# Mutating an antibody Fv against a Streptomyces DUF7848 domain-containing protein

Target sequence: MAAWLLTPDRTGSEAIYEVECTSCLAGSGPADDDDGPAVWALRHARQTGHTGFRRIVTDFQRALAAD

Starting Fv, with the heavy and light chains each numbered sequentially: VH: EVQLVESGGGLVQPGGSLRLSCATSGFDFKYFVMSWVRQPPGKALEWLGFIGDIFQGGTTEYSASVKGRFSISRDNSQSILYLQMNTLRAEDSATYYCARSFTKRGPFRYWGQGTSVTVSS VL: DIVMTQSPSSLAVSAGEKVTMSCKSSQSVYYESSENNLLAWYQQKPGQSPKLLIYWADILASGVPDRFTGSGSGTDFTLTINGVQAEDLAVYYCKQSNTLYTFGGGTKLELK

Structure prediction before any mutation:
């Protein structure tokens, strides 16, 4: 069986982060780091009482045949 | 690592044209919005326009100062952003930067080093 | 177009002092859909490209020292440097991204 590696597409790209409340349609919007989305979630919970969030991380990968 | 490298600047006569390039690497270019920003010597930054990502069909928007004279395009296969500048004027003399955002409303975390354009007789 | 007005245009302080600078927009930069103020701050040191300091008005960008603090909402925003360092010599720009993009005129920080 040929081995395959799932690897980042192009080298070293930082991920894109966002959060989305699971109780309503509100979301933080995307950021280049995790800090803004995390702060947004905590503020949203304080303001609404909604405590569940989907964390969305976008990066890109490529499958390459080993050897 | 994310890299943006502008090129194509130089000396050009008034009324002339020039095409700038921004070569990109370290990210999947077609999924990102790209902007051009200029800065005349000793003056403030001025946003010129952006071009949307693949999901937005590569739509463009321009500042009023360059609309009709400048055109932004992208080659997603080569990961290159372009700025075509026509009908150049002395006040277009500036350093030109490219910048990346994930959306049309995003901050500019990554910038190129800039390329210098001088419009002079 | 949203006009961004920064003040003062320049200021000079001693190392270790606290500095504040103002950015005011002609219209709100609050984006209802993401519940964020779409206001960013950039630092540009002499001969360099701009560097992102703050996004969404008060979120510190990765790798930026915590002596930088952003505050404000709607139309009135402030950048604060708490204990200015020699390497903070730069021009500081605000930018709105609620309706296209507009930069402010900049605030030049000089050290005595």
């Amino acid at each position: 069986m040929a081995a395959w590696l799932l690897t980042p597409d192009r080298t070293g790209s930082e991920a894109i982060y966002e959060v989305e409340c699971t109780s309503c349609l509100a979301g933080s919007g995307p950021a280049d780091d995790d800090d803004g989305p995390a702060v947004w979630a905590l503020r949203h919970a304080r303001q609404t009482g909604h405590t569940g969030f989907r964390r969305i991380v976008t990066d890109f990968q490529r499958a390459l045949a080993a050897d | 690592e994310v890299q943006l490298v502008e090129s194509g600047g130089g000396l050009v006569q008034p009324g002339g044209s020039l095409r700038l390039s921004c070569a990109t690497s370290g990210f999947d270019f077609k999924y990102f919005v790209m902007s051009w920003v200029r800065q005349p010597p000793g003056k403030a930054l001025e946003w010129l326009g952006f071009i949307g990502d693949i999901f937005q069909g590569g739509t463009t928007e321009y500042s009023a100062s360059v609309k009709g004279r400048f055109s932004i395009s992208r080659d997603n296969s080569q990961s290159i952003l372009y700025l075509q500048m026509n009908t150049l004027r002395a006040e277009d003399s500036a350093t030109y930067y490219c910048a990346r955002s994930f959306t049309k409303r995003g901050p500019f975390r990554y910038w190129g080093q800039g390329t210098s354009v001088t419009v002079s007789s | 177009d949203i006009v961004m007005t920064q003040s003062p245009s320049s200021l000079a302080v001693s190392a270790g002092e606290k500095v504040t600078m103002s950015c005011k927009s002609s219209q709100s930069v609050y984006y209802e859909s993401s519940e964020n103020n779409l206001l960013a701050w950039y630092q540009q040191k002499p001969g360099q490209s701009p560097k992102l300091l703050i996004y969404w008005a008060d979120i510190l960008a990765s790798g930026v020292p915590d002596r930088f603090t952003g505050s404000g909402s709607g139309t009135d925003f402030t950048l604060t440097i708490n204990g200015v360092q020699a390497e903070d010599l730069a021009v500081y720009y605000c930018k709105q991204s609620n309706t296209l993009y507009t930069f402010g005129g900049g605030t030049k920080l000089e050290l005595k």

All structures and outcomes here were computed rather than measured, so every statement about binding is a prediction drawn from a modelled interface.

## Light Y55D

Light Y55D scored far below the starting design, which served as the reference. This framework tyrosine had lain against target A31, D33 and G36, hydrogen bonding to D33 and the G36 backbone. With aspartate, the complex could not be modelled reliably. Losing the ring and its hydroxyl probably removed an important anchor.

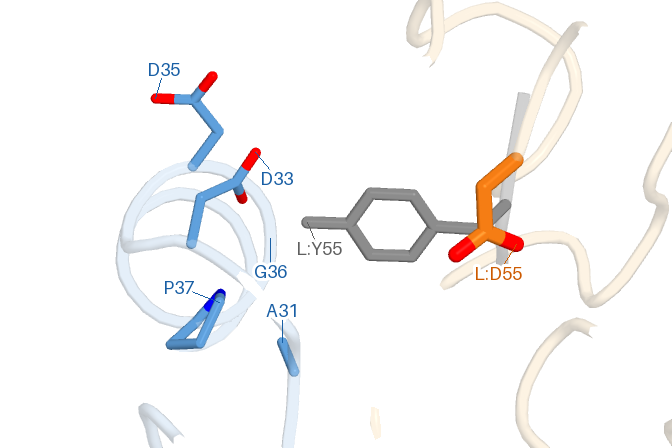
Light Y55D near target A31, D33 and G36, with the old side chain gray, the new one orange and target residues blue. Each close-up shows one of several predicted models, with close polar atoms joined by dashes; the text counts only contacts that most of the models share.

## Heavy Y31H

Heavy Y31H, in CDR-H1, was predicted to strengthen binding and became the reference. Histidine rested against target F60 just as tyrosine had. A smaller aromatic ring evidently sufficed, but the contacts did not explain the gain.

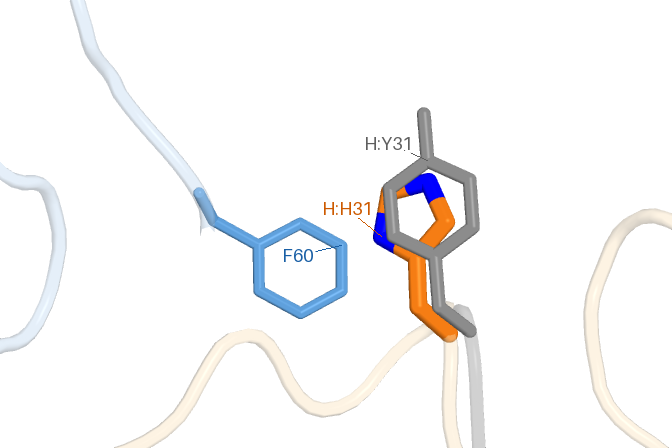
Heavy Y31H beside target F60.

## Heavy F102E

With heavy F102E, in CDR-H3, the modelled interaction got weaker. Glutamate still reached target I16 and P30, as phenylalanine had, but brought a negative charge close to target D32. Light W56 also lost contact with target P30. A polar group seemed poorly suited to this largely nonpolar patch.

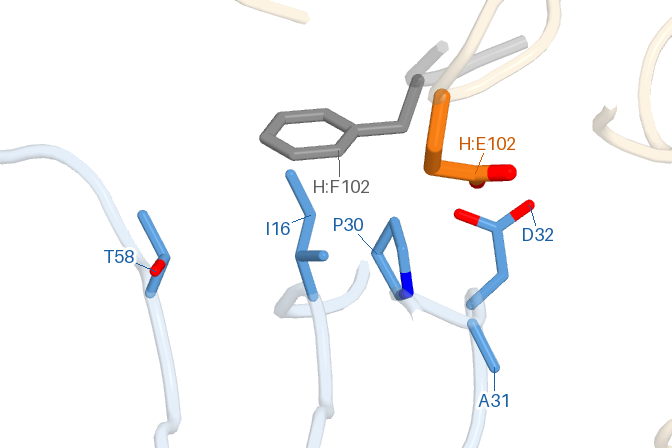
Heavy F102E among target I16, P30 and D32.

## Heavy F32M

Heavy F32M was expected to hurt binding. The CDR-H1 phenylalanine had leaned on target F60, whereas methionine only grazed target I16. Heavy D28 and H31 lost F60 too, and heavy R100 lost a hydrogen bond to target S13, although heavy F102 gained some packing. The rigid ring may have helped seat the whole loop.

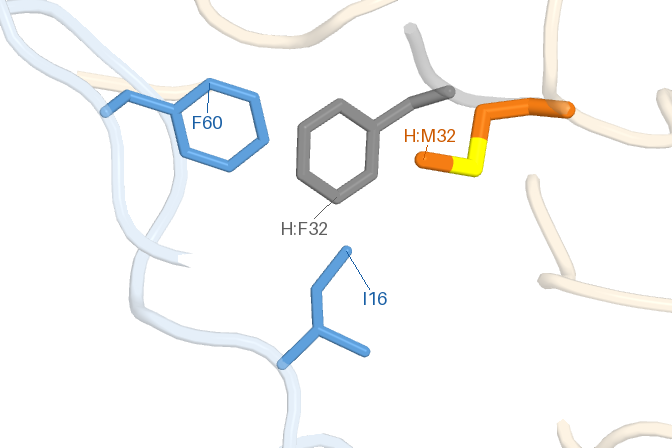
Heavy F32M near target I16 and F60.

## Heavy F102L

Heavy F102L scored above the reference and was carried forward alongside Y31H. Leucine kept the contacts with target I16 and P30 and added A31 and D32, although light W56 lost P30. The compact, branched side chain probably fitted this surface more closely while remaining hydrophobic.

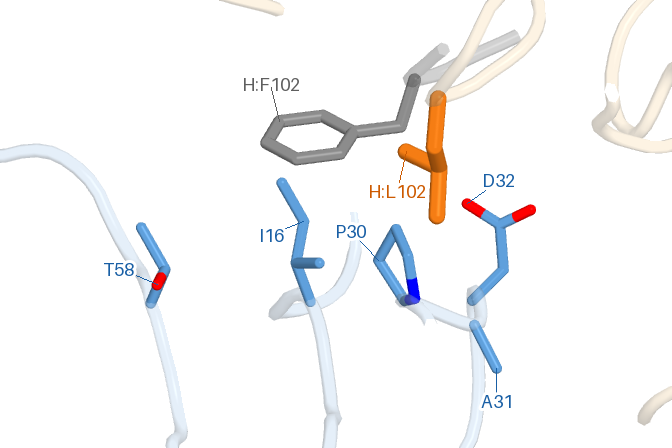
Heavy F102L with target I16, P30, A31 and D32.

## Light Y55Q and I59K

Together, light Y55Q and I59K were predicted to weaken binding greatly. They replaced both the tyrosine that bonded to target D33 and the CDR-L2 isoleucine that covered target D35, G36 and V39. No dependable binding geometry emerged. Lost packing at the start of the target's helix was a plausible cause, but the effects of the two mutations could not be separated.

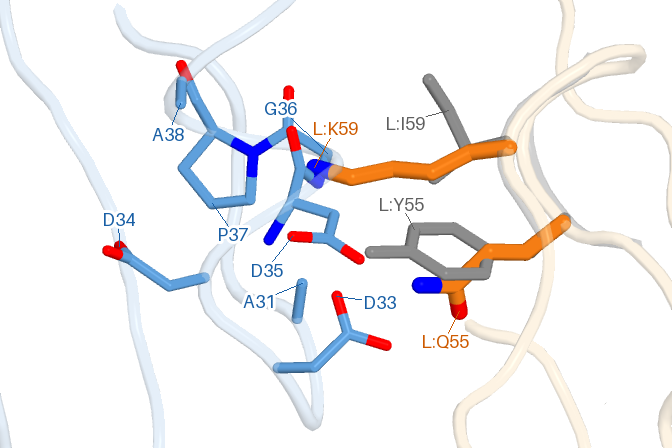
Light Y55Q and I59K, laid onto the earlier design's pose, near target D33, D35 and G36.

## Light Y55N

The modelled interaction became much weaker with light Y55N. Asparagine made no lasting contact with the target, and heavy-chain contacts with target S13 and F60 disappeared as well. Since this neutral residue failed along with aspartate, charge alone was an unlikely explanation. The position seemed to need tyrosine's reach and flat surface.

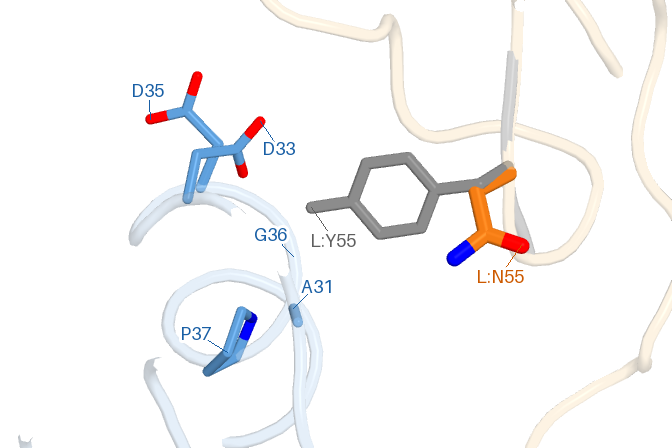
Light Y55N near target A31, D33 and G36.

## Light N36I

Light N36I, in CDR-L1, scored below the reference. Asparagine had hydrogen bonded to the backbone of target S28, which an isoleucine side chain cannot do, and the replacement merely brushed target S28 and W40. Heavy F27 gained contacts with target T11 and S13, but heavy R109 and Y110 lost interactions with target E14. A polar partner for the S28 backbone appeared useful.

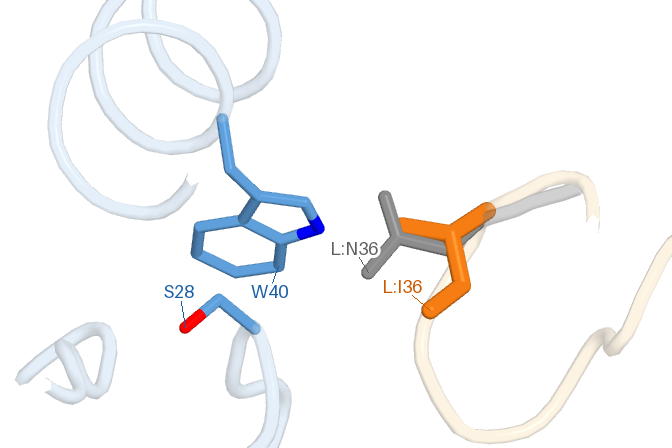
Light N36I near target S28 and W40.

## Heavy Y110R

Heavy Y110R, in CDR-H3, was predicted to weaken binding. Tyrosine had both packed against target E14 and hydrogen bonded to it, while arginine formed a salt bridge instead. Heavy F32 gained contact with target S13, but heavy V2 lost it and heavy D28 left target F60. The charge pair apparently could not make up for the ring's packing.

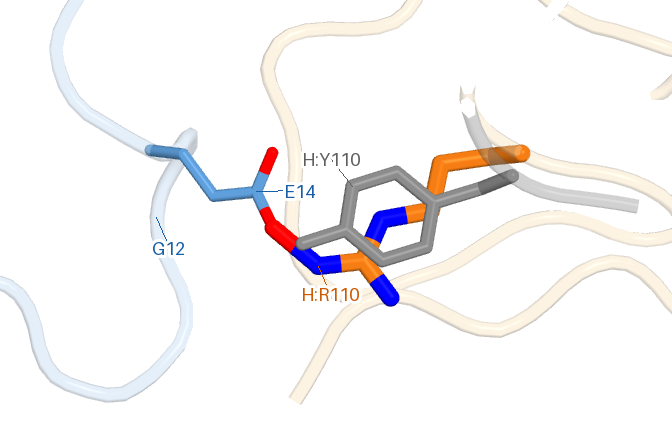
Heavy Y110R near target G12 and E14.

## Heavy R100P

Heavy R100P scored far below the reference. This CDR-H3 arginine had made a hydrogen bond to target S13 and a salt bridge with target D32. Proline held no persistent contact, and the packing of heavy V2 and D28 was lost too. Besides removing a positive charge from an acidic site, proline may have distorted the base of the loop.

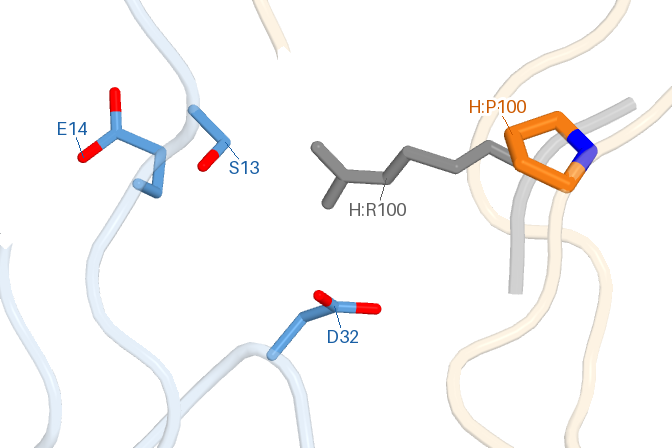
Heavy R100P near target S13, E14 and D32.

## Heavy L102Q

Heavy L102Q was expected to hurt binding severely. Glutamine retained target I16 and P30 but traded leucine's packing on target A31 and D32 for a hydrogen bond to D32. Heavy V2 and H31 lost contacts, while heavy E1 gained a backbone bond to target T11. With both glutamine and glutamate disfavored, polarity seemed a better explanation than charge alone, though why the neutral residue cost so much was unclear.

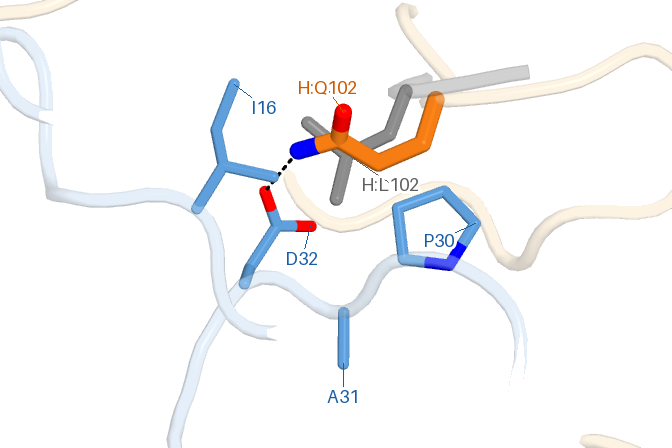
Heavy L102Q with target I16, P30, A31 and D32.

## Heavy D28A and K30E

The modelled interaction got stronger with heavy D28A and K30E, and this CDR-H1 pair joined the reference. Alanine preserved the contact with target F60 while removing a negative charge near target D9. Lysine had made no stable contact, but glutamate formed salt bridges with target R10 and R62, despite itself lying near D9. Heavy R100 also gained a salt bridge with target E14. Better charge matching probably helped, although neither mutation was tested alone.

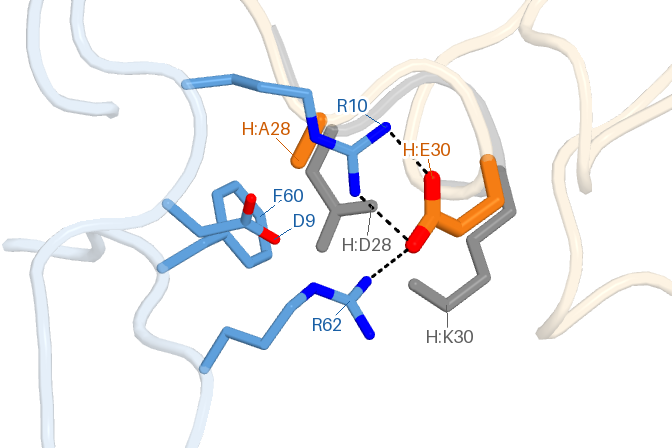
Heavy D28A and K30E with target D9, R10, F60 and R62.

## Heavy G26L and L102E

The variant combining heavy G26L and L102E scored below the reference. In CDR-H1, leucine kept glycine's backbone hydrogen bonds with target G12 and S13. Glutamate at heavy 102 lost target A31 and placed its charge beside target D32, and heavy R100 lost its bridge to target E14. The earlier glutamate result made L102E the likelier cause, but the effect of G26L remained unknown.

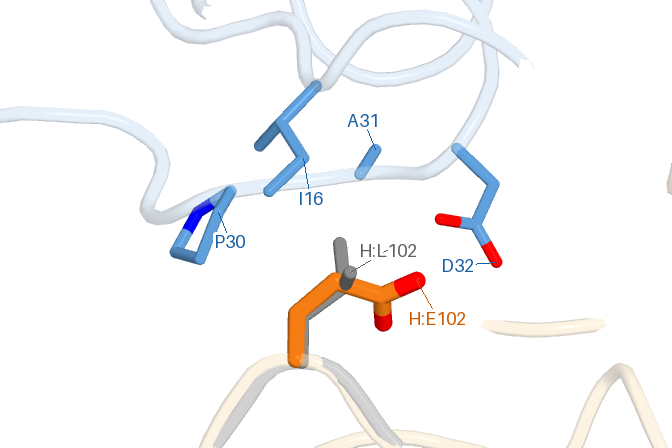
Heavy L102E with target I16, P30, A31 and D32.

## Heavy R109G

Heavy R109G, in CDR-H3, was predicted to weaken binding. Arginine had paired with target E14 and lain against target D32, whereas glycine scarcely reached D32. Light W56 regained target P30, but heavy R100 lost its hydrogen bond to target S13. A long, positive side chain appeared well matched to these acidic residues.

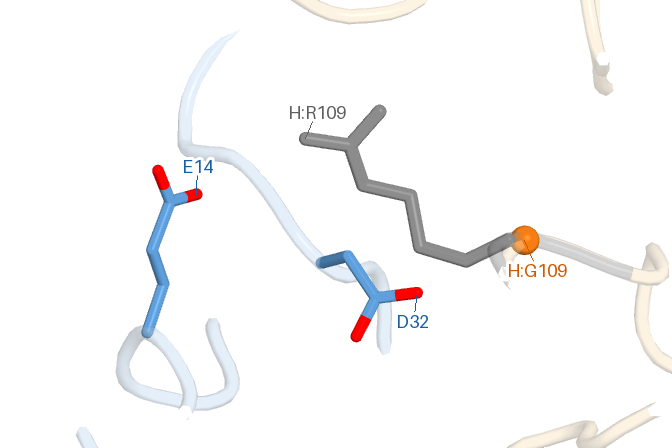
Heavy R109G near target E14 and D32.

## Light S34N and N36Q

Light S34N and N36Q together scored about level with the reference, which was retained. Light N34 kept the backbone hydrogen bond to target W40, added a bond to the target G27 backbone and touched target S28. Light Q36 preserved the bond to the S28 backbone, consistent with an amide being useful there. Light W56 gained target P30 while light E35 lost its packing on target W40, so gains and losses may have cancelled.

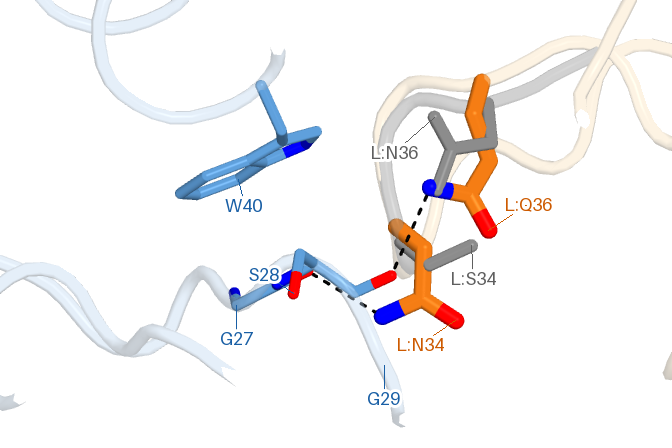
Light S34N and N36Q near target G27, S28 and W40.

## Heavy Y110N

With heavy Y110N, the modelled interaction got weaker. Asparagine kept neither tyrosine's hydrogen bond nor its packing with target E14, and heavy R100 lost its salt bridge to that residue. Taken with Y110R, this suggested that the site favored a ring and a polar tip together.

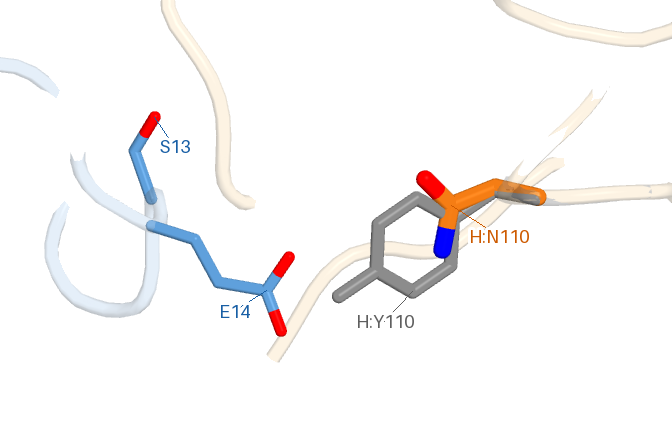
Heavy Y110N near target S13 and E14.

## Light W56Y

Light W56Y, in CDR-L2, was predicted to weaken binding sharply. Tryptophan had spread across target S28, G29, A31, G36 and P37, while tyrosine only skimmed S28, G29 and P30. Light E35 gained target A26, but several heavy-chain contacts with target G12 and S13 vanished. The broad indole probably covered this glycine- and proline-rich surface in a way that a single ring could not.

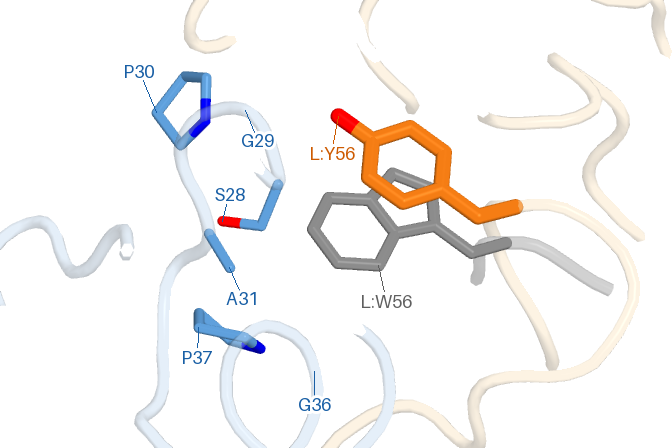
Light W56Y with target S28, G29, P30, A31, G36 and P37.

## The resulting design

The best design carried heavy D28A, K30E, Y31H and F102L with an unchanged light chain. It scored far above the start, and its interface was predicted with confidence.

Its sequences: VH: EVQLVESGGGLVQPGGSLRLSCATSGFAFEHFVMSWVRQPPGKALEWLGFIGDIFQGGTTEYSASVKGRFSISRDNSQSILYLQMNTLRAEDSATYYCARSLTKRGPFRYWGQGTSVTVSS VL: DIVMTQSPSSLAVSAGEKVTMSCKSSQSVYYESSENNLLAWYQQKPGQSPKLLIYWADILASGVPDRFTGSGSGTDFTLTINGVQAEDLAVYYCKQSNTLYTFGGGTKLELK

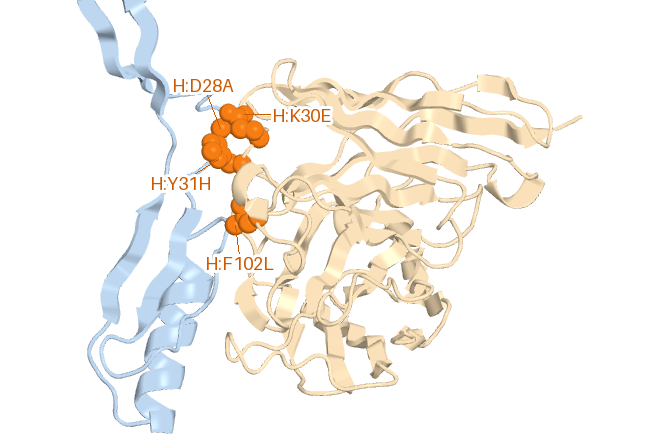
The whole final complex, with the target pale blue, the binder pale orange and the side chains that differ from the start as orange spheres.

## What this target wants from a binder

On the light chain, the predictions favored Y55 and W56 as large aromatic anchors over the target's S28 to P37 stretch, and every variant that replaced either scored far lower. They also favored an amide at light 36 to bond with the target S28 backbone.

On the heavy chain, they favored R100, R109 and Y110 facing target E14 and D32, and a hydrophobic residue at 102 against target I16 and P30, with leucine preferred to phenylalanine. Around target F60, they favored histidine at heavy 31 and phenylalanine at heavy 32. Heavy A28 and E30 were favored as a pair, with the glutamate meeting target R10 and R62.

The predictions argued against shrinking the light-chain anchors, removing the CDR-H3 arginines or placing polar residues at heavy 102. At heavy 102 and 110, a new hydrogen bond or salt bridge was not expected to repay the packing it displaced.